# Side-chain requirements for a minibinder against Regulator of ribonuclease activity B

The target was Regulator of ribonuclease activity B from *Psychromonas ingrahamii*, or possibly one domain of it. Its site spanned helices, strands and loops, mixing hydrophobic side chains with many acidic ones.

Target sequence: MEKALSLEELLAEYREETEEIVEAILEDGSNPDAVYMIEHHLSCTDFDVLEKAAIACFKKGYEVTDPEECELEDGSIILSFDVTVEMNLDEEAIMEDIEKLVVLAQSFSIDYDGWGTYPEE

Starting minibinder of 80 residues: SNMTVMEFLALYTIEEIKEELVSFKFRFLRFLREQGISKKEAFEIIEKEAPEELLELLKKVFPNYFNERGEGYGRKYKRR

Computed backbone of the complex, before any changes:
């Protein structure tokens, strides 16, 4: 039986994931001093709700991508957009944005699905 | 009745798209989903049929569909 995670527990999980992502990028030889495009993923099944969340992110000064459909492992479809931030590969700074976006996602009843990026020279 | 991609885009002026960019992005995706048109089909039609000014704008509005990205790191989608 699974219990819903508290905000503190969620952030601890995202910190572990962030450490793993940064380690993987650097082990593959990406430049630790480069500026990266950090892409945070936000999703839900309701277009109107997701649109309101994207507008809220944009008004807070975040860059927001076009929405897309994503197919889950069980074959169902969700809708998502990314919040993108250009920054150094700084785990603590990434975690500050994660906390803000997790709180925003909870306020709109949408999901924060983690983040990703691409290697840089 | 069904509406074509170019008929949907004709509902907007260039200025209207620029002024309400985030809302336009979401409304276009909803339109494609409701009509059963894939993004690939839609952007092929746009490249083929859109006037140059509109095409240039849409390349800026939807950069992910007109630009290629290599493989990335991270990203896990949570299931509902």

All structures and outcomes were computed by prediction, and none was measured in a laboratory. Each round applied edits to the working design, the best binder found up to that point. Edited positions always belonged to the binder.

## The binder's tail and its third helix

In round 1, with E71->I + G72->S introduced, the predicted affinity for the target rose. The starting binder had no reliable placement, whereas the edited one settled with S72 against target Y118 and I71 grazing target Y118 and P119. Replacing glycine may have steadied the loop, although the edits were not tested separately. Both entered the working design.

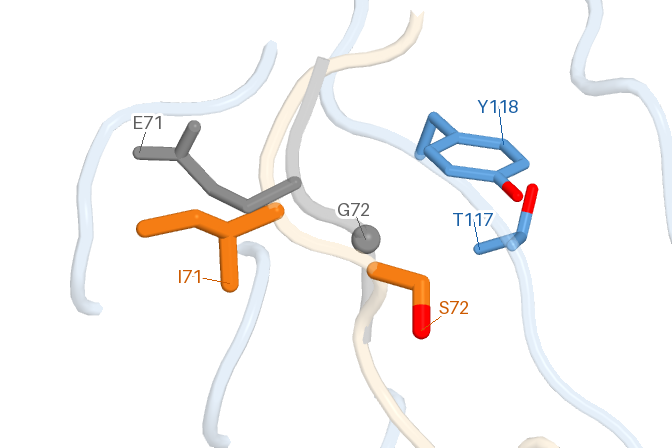
G72->S and E71->I are shown near target T117 and Y118, with old side chains gray, new ones orange and target residues blue. In every panel, a dashed line is a polar contact in that particular model; the description keeps to bonds found in a majority of the models.

With V22->I + R75->A in round 2, the modelled complex seemed more loosely bound, and the pair was dropped. V22 had rested on target A54, I55, F58 and V64, while R75 had formed a salt bridge with target E17 and hydrogen bonds involving backbone atoms with target H41 and W115. The variant had no dependable placement, perhaps through crowding by isoleucine or loss of the charge pair.

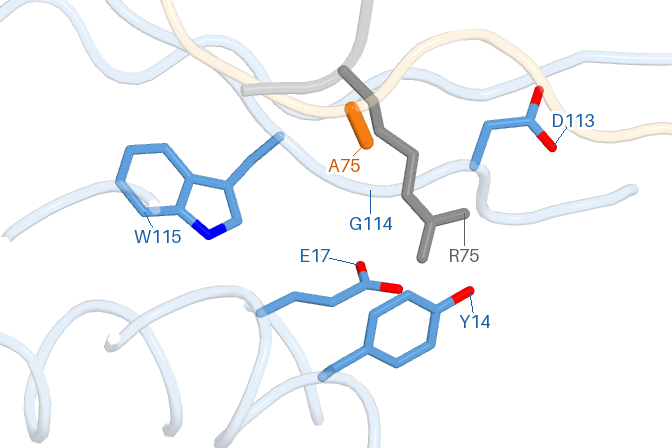
R75->A is shown with target Y14, E17 and W115.

The verdict on N64->V + Y77->F in round 3 was that it seemed to hurt predicted binding. N64 had lacked a steady partner, and Y77 had lain against target D113. Both edits removed polar groups, but the variant could not be placed reliably, leaving the cause unclear. Neither was kept.

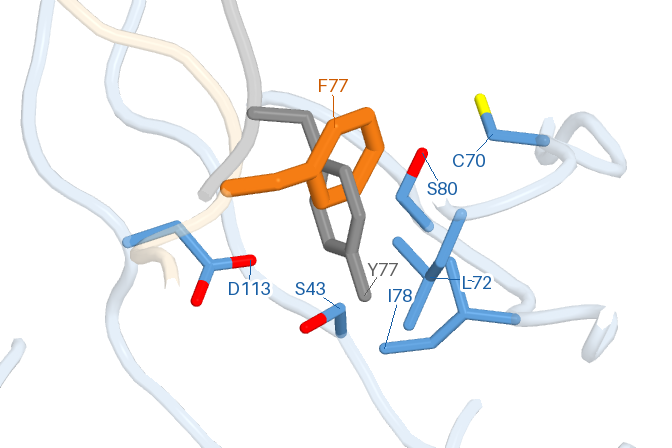
Y77->F is shown among target C70, L72 and D113.

In the round 4 model, S23->A + K78->E appeared to leave the binder worse at binding the target. S23 had hydrogen-bonded to target E51, and K78 had leaned on target D113. The edited binder had no well-defined position and was discarded; the old contacts alone did not establish why.

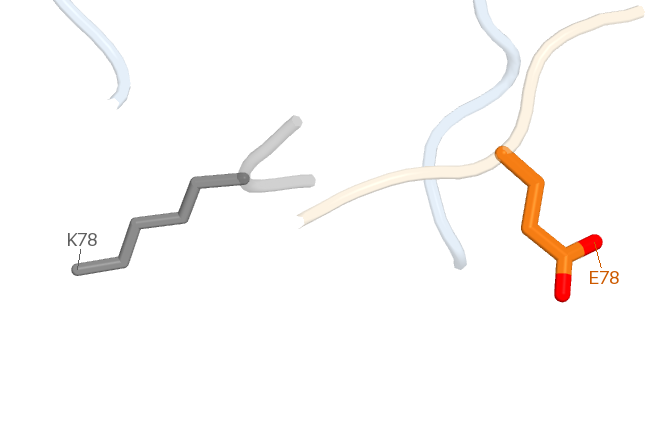
K78->E is shown with the old binder overlaid on the new pose and no target residue close enough to draw.

After I71->E + K78->T + R79->P in round 5, the computed affinity was probably lower, and the working design stood. Position 71 still grazed the same residues, T78 lost the contact with target D113, and P79 touched target C70 as well as L72. Elsewhere, binder L29 moved from target F47 to D66, plausibly a poorer partner for leucine.

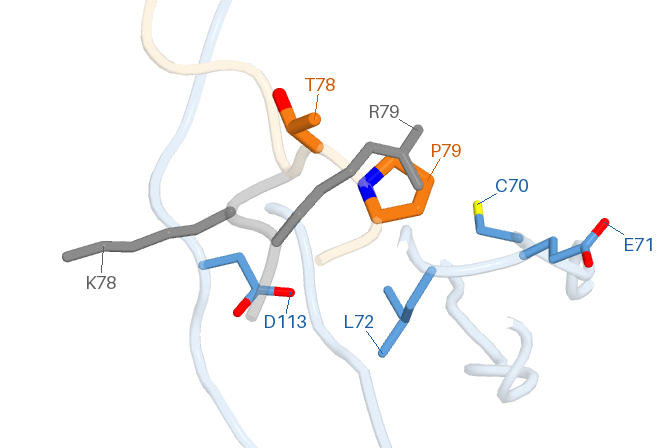
R79->P and K78->T are shown beside target C70, L72 and D113.

With Y73->F + K78->R introduced in round 6, the predicted affinity probably fell. Y73 had nestled against target A24, I25, D28 and P119, hydrogen-bonding to D28 and pairing backbones with target T117. In the shifted complex, F73 retained only target P119, while R78 exchanged target D113 for a salt bridge to target E17. The tyrosine hydroxyl may have helped anchor the ring. Neither edit was retained.

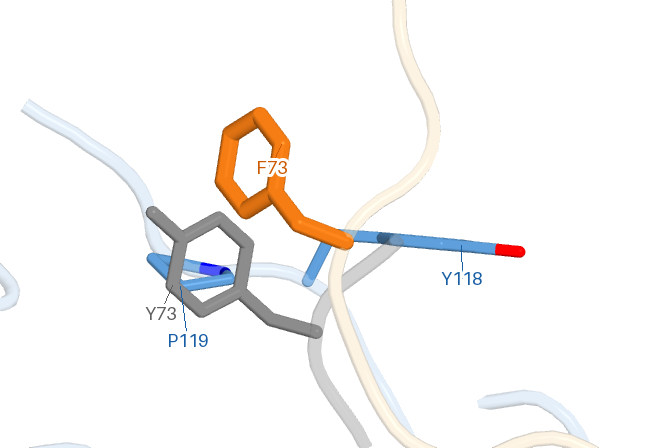
Y73->F is shown near target Y118 and P119, with the old binder overlaid on the new pose.

## Helix 3 and the target's hydrophobic face

With K25->Q + R79->P in round 7, the modelled complex seemed more tightly bound, and both edits were carried forward. K25 had touched target T65 and D66 and hydrogen-bonded to the backbone of target V64; Q25 kept only the D66 contact. Position 79 moved from target L72 to E68. Since binder V22 and S23 also lost interactions, the contacts did not explain the gain.

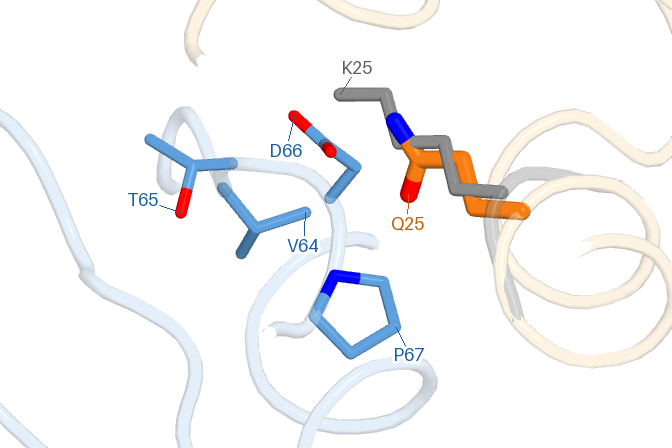
K25->Q is shown alongside target V64, T65, D66 and P67.

In round 8, Q25->I + F26->R + R30->I seemed to hurt predicted binding severely and was rejected. Q25 had touched target D66, F26 had sat among target F47, L50, E51, A54 and P67, and R30 had lain on target F47 while pairing with target D48. No reliable placement survived. Putting a charge into a largely hydrophobic pocket and removing a salt bridge were both plausible causes, but neither was isolated.

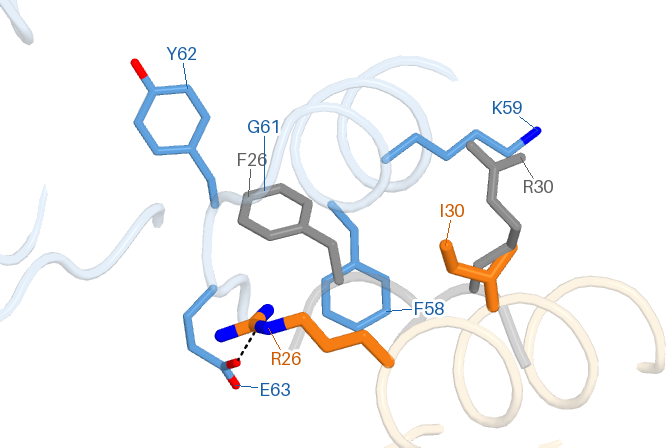
F26->R and R30->I are shown near target F58, Y62 and E63, with the old binder overlaid on the new pose.

In the round 9 model, L21->K + R33->M + K78->E appeared to leave the binder better at binding the target. L21 had only brushed target F58, whereas K21 lay against it and formed a salt bridge with target E63, suiting lysine's hydrocarbon stem and charged tip. M33 replaced a salt bridge to target E69 with packing against target E69 and L79, and E78 gave up faint contacts with target C70 and E71. The three edits shared the credit and joined the working design.

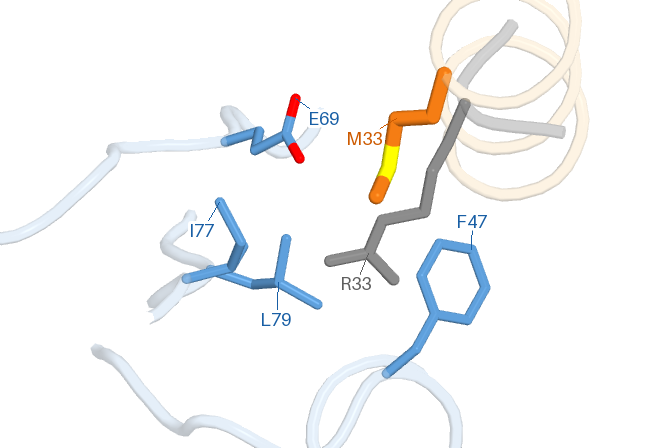
R33->M is shown among target F47, E69, I77 and L79.

## The acidic rim of the site

After Q25->R + I71->E in round 10, the predicted affinity was about the same, and neither edit was adopted. R25 added a salt bridge to target D66 and a hydrogen bond to the target V64 backbone, while position 71 lost its light contacts. The binder shifted, and its K21 and K39 lost salt bridges to target E63 and D66, respectively, possibly cancelling the gains.

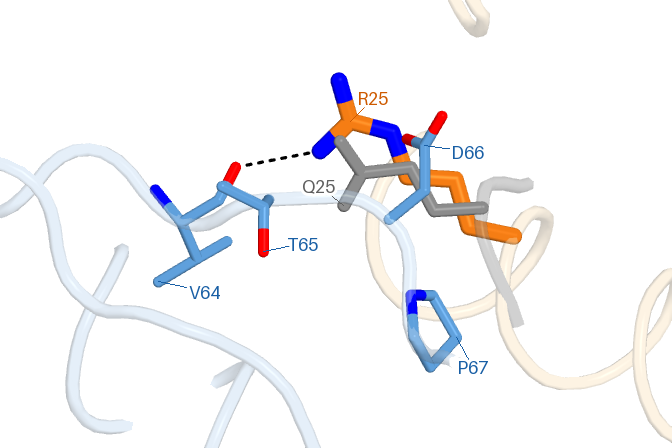
Q25->R is shown beside target V64, T65, D66 and P67.

With S38->K + P79->R introduced in round 11, the computed affinity held steady. Position 38 had no lasting partner in either form. P79 had been grazing target L72, whereas R79 formed salt bridges with target E68 and D82. Such charge pairs may barely repay the cost of shedding water and ordering a flexible tail. The edits were left out.

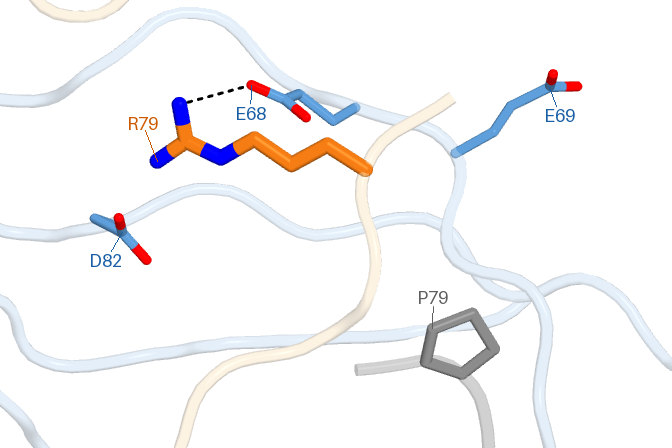
P79->R is shown near target E68, E69 and D82, with the old binder overlaid on the new pose.

With M33->R + I71->R in round 12, the modelled complex seemed about as tightly bound, so the working design was unchanged. R33 regained its salt bridge to target E69 but surrendered the packing on target L79, perhaps an even trade. R71 swapped faint contacts with target Y118 and P119 for a salt bridge to target D28.

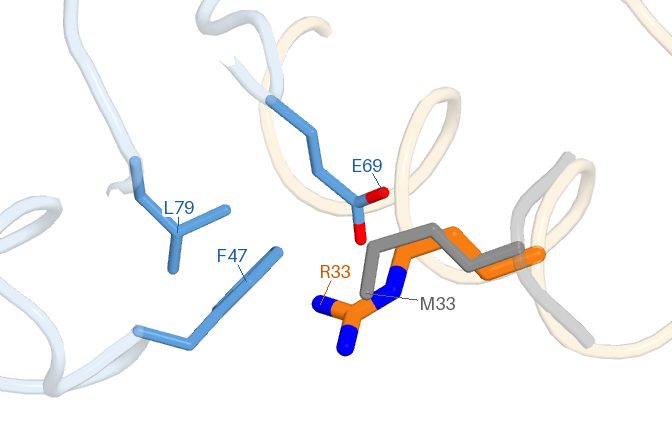
M33->R is shown with target F47, E69 and L79.

The verdict on I14->E + Q25->R in round 13 was that it seemed not to matter for predicted binding. Position 14, in helix 2, had no steady target contact before or after. R25 kept glutamine's contact with target D66 and added target T65 and the V64 backbone. These extra interactions brought no evident net benefit, and the pair was set aside.

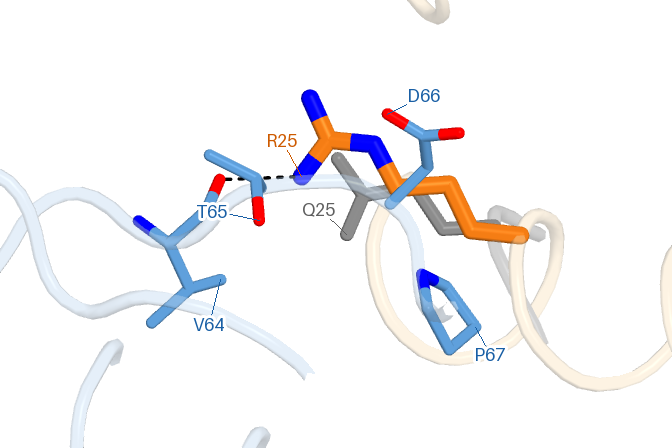
Q25->R is shown against the target segment from V64 to P67.

In the round 14 model, M33->N + F62->N appeared to leave the binder no better or worse at binding the target. N33 hydrogen-bonded to target E69 in place of methionine's packing, and N62 rested on target D66 as phenylalanine had. These acidic partners seemed to accept a small amide about as readily as a hydrophobic group. Neither edit was taken up.

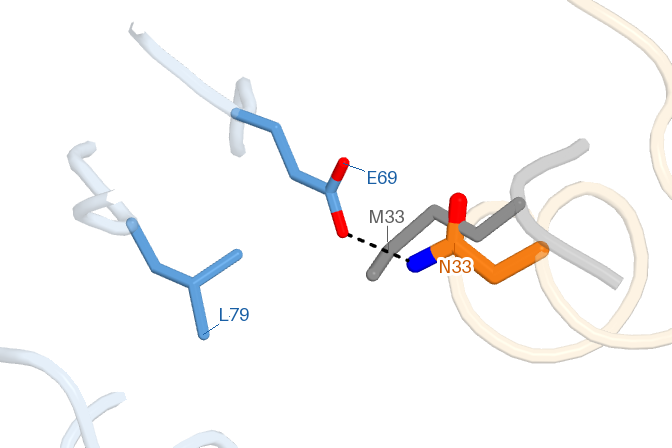
M33->N is shown next to target E69 and L79.

After Q25->R + P79->R in round 15, the expected affinity was slightly lower, and the pair was dropped. R25 extended its contacts from target D66 across V64 to P67, and R79 left target L72 for salt bridges with target E73 and D74. Binder K21 meanwhile lost its bridge to target E63. That may have contributed, although the same loss had carried no net penalty in round 10.

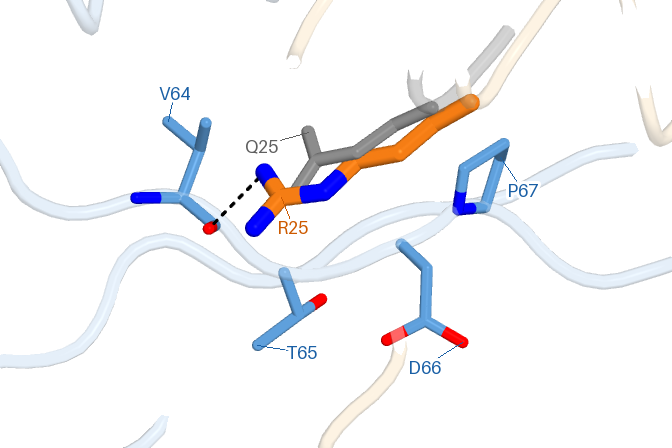
Q25->R is shown with target V64, T65, D66 and P67.

With S23->A + R30->K introduced in round 16, the predicted affinity held roughly steady, and the working design stayed. S23 had only skimmed target E51 and I55, and A23 still skimmed E51. K30 kept the packing on target F47 but lost the salt bridge to target D48. The binder shifted and gained contacts, including M33 against target F47, which may have compensated.

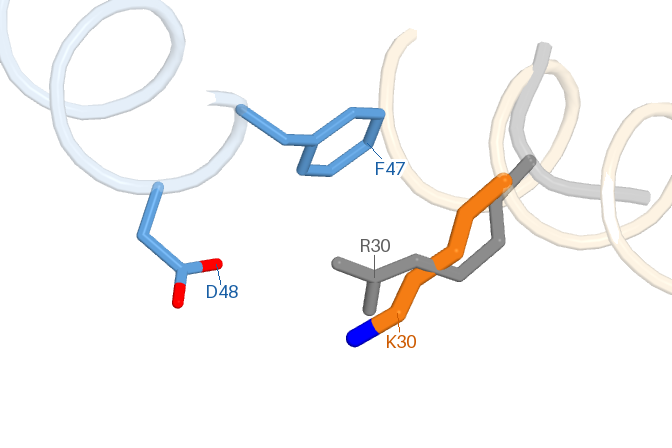
R30->K is shown beside target F47 and D48.

With R27->A + M33->R + I71->E in round 17, the modelled complex seemed about as tightly bound as before. Position 27 had no steady partner in either form, and position 71 still only brushed target Y118 and P119. R33 lost target L79 but lay along target F47 and paired with target E69, again suggesting that this position could be filled in several ways. None of the edits was kept.

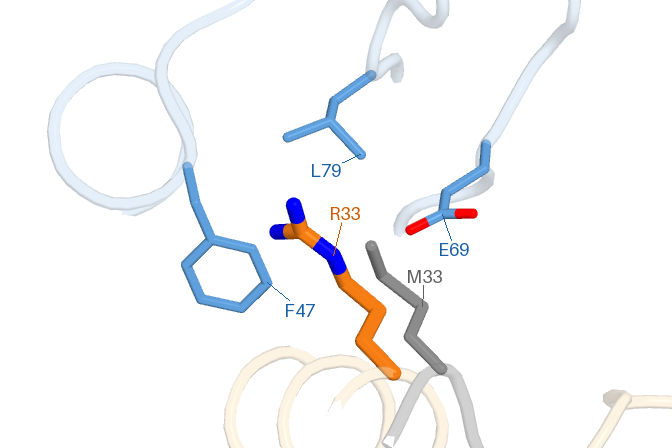
M33->R is shown among target F47, E69 and L79.

In round 18, A50->V + E68->R seemed to help predicted binding, and both edits were adopted. Position 50 had no steady target contact as alanine or valine. Binder E68 had also lacked a partner, but R68 formed a salt bridge with the target's own E68. Binder M33, P63 and N64 gained contacts with target F47, T65 and D66, respectively. The charge reversal plausibly drew the loop toward this acidic surface, though an indirect contribution from V50 could not be excluded.

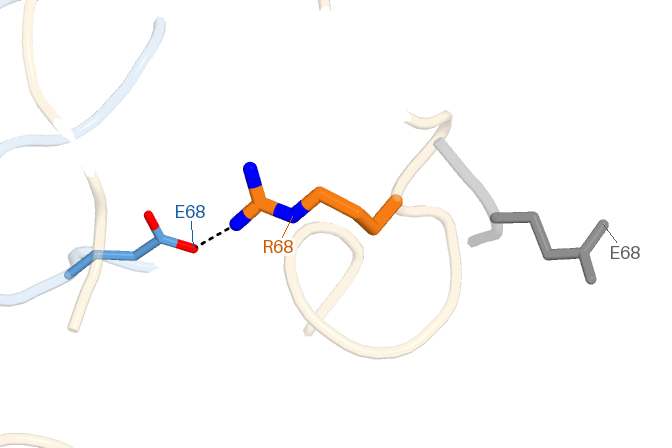
Binder E68->R is shown with target E68, with the old binder overlaid on the new pose.

## The interface as a whole

The round 18 design was the best overall, with a confidently modelled interface and far better predicted binding than the start. It carried L21->K + K25->Q + R33->M + A50->V + E68->R + E71->I + G72->S + K78->E + R79->P.

Final sequence: SNMTVMEFLALYTIEEIKEEKVSFQFRFLRFLMEQGISKKEAFEIIEKEVPEELLELLKKVFPNYFNRRGISYGRKYEPR

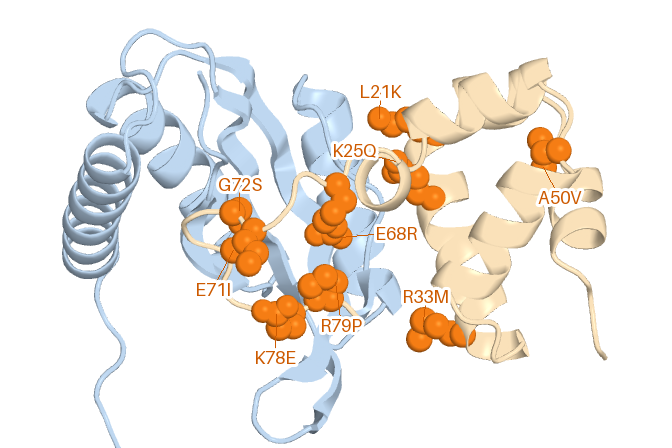
The final complex is shown with the target pale blue, the binder pale orange and side chains that differ from the start as orange spheres.

The predictions favored a hydrophobic face on binder helix 3, with V22 against target A54, I55 and F58, and F26 and L29 against target F47 and P67. Long basic side chains flanked it, K21 and R30 each lying on an aromatic ring while reaching an acid. Binder K39, R68 and R69 met further acids, and the polar N64 hydrogen-bonded to the target loop around D66. In the tail, the favored designs placed S72 on target Y118, a tyrosine at 73 bonded to target D28, and Y77 on target C70, L72 and D113, while E78 and R80 paired backbones with a target strand.

The predictions argued against disturbing V22, F26, Y73 or R75, or stripping polar groups from N64 and Y77, although each warning came from combined edits. They tolerated methionine, arginine or asparagine at binder position 33 and isoleucine or either charge at 71, and gave no advantage to designs adding arginine at 25 or 79. Overall, they favored preserving the hydrophobic and aromatic anchors and adding positive charge selectively, since a new salt bridge often left predicted binding no stronger.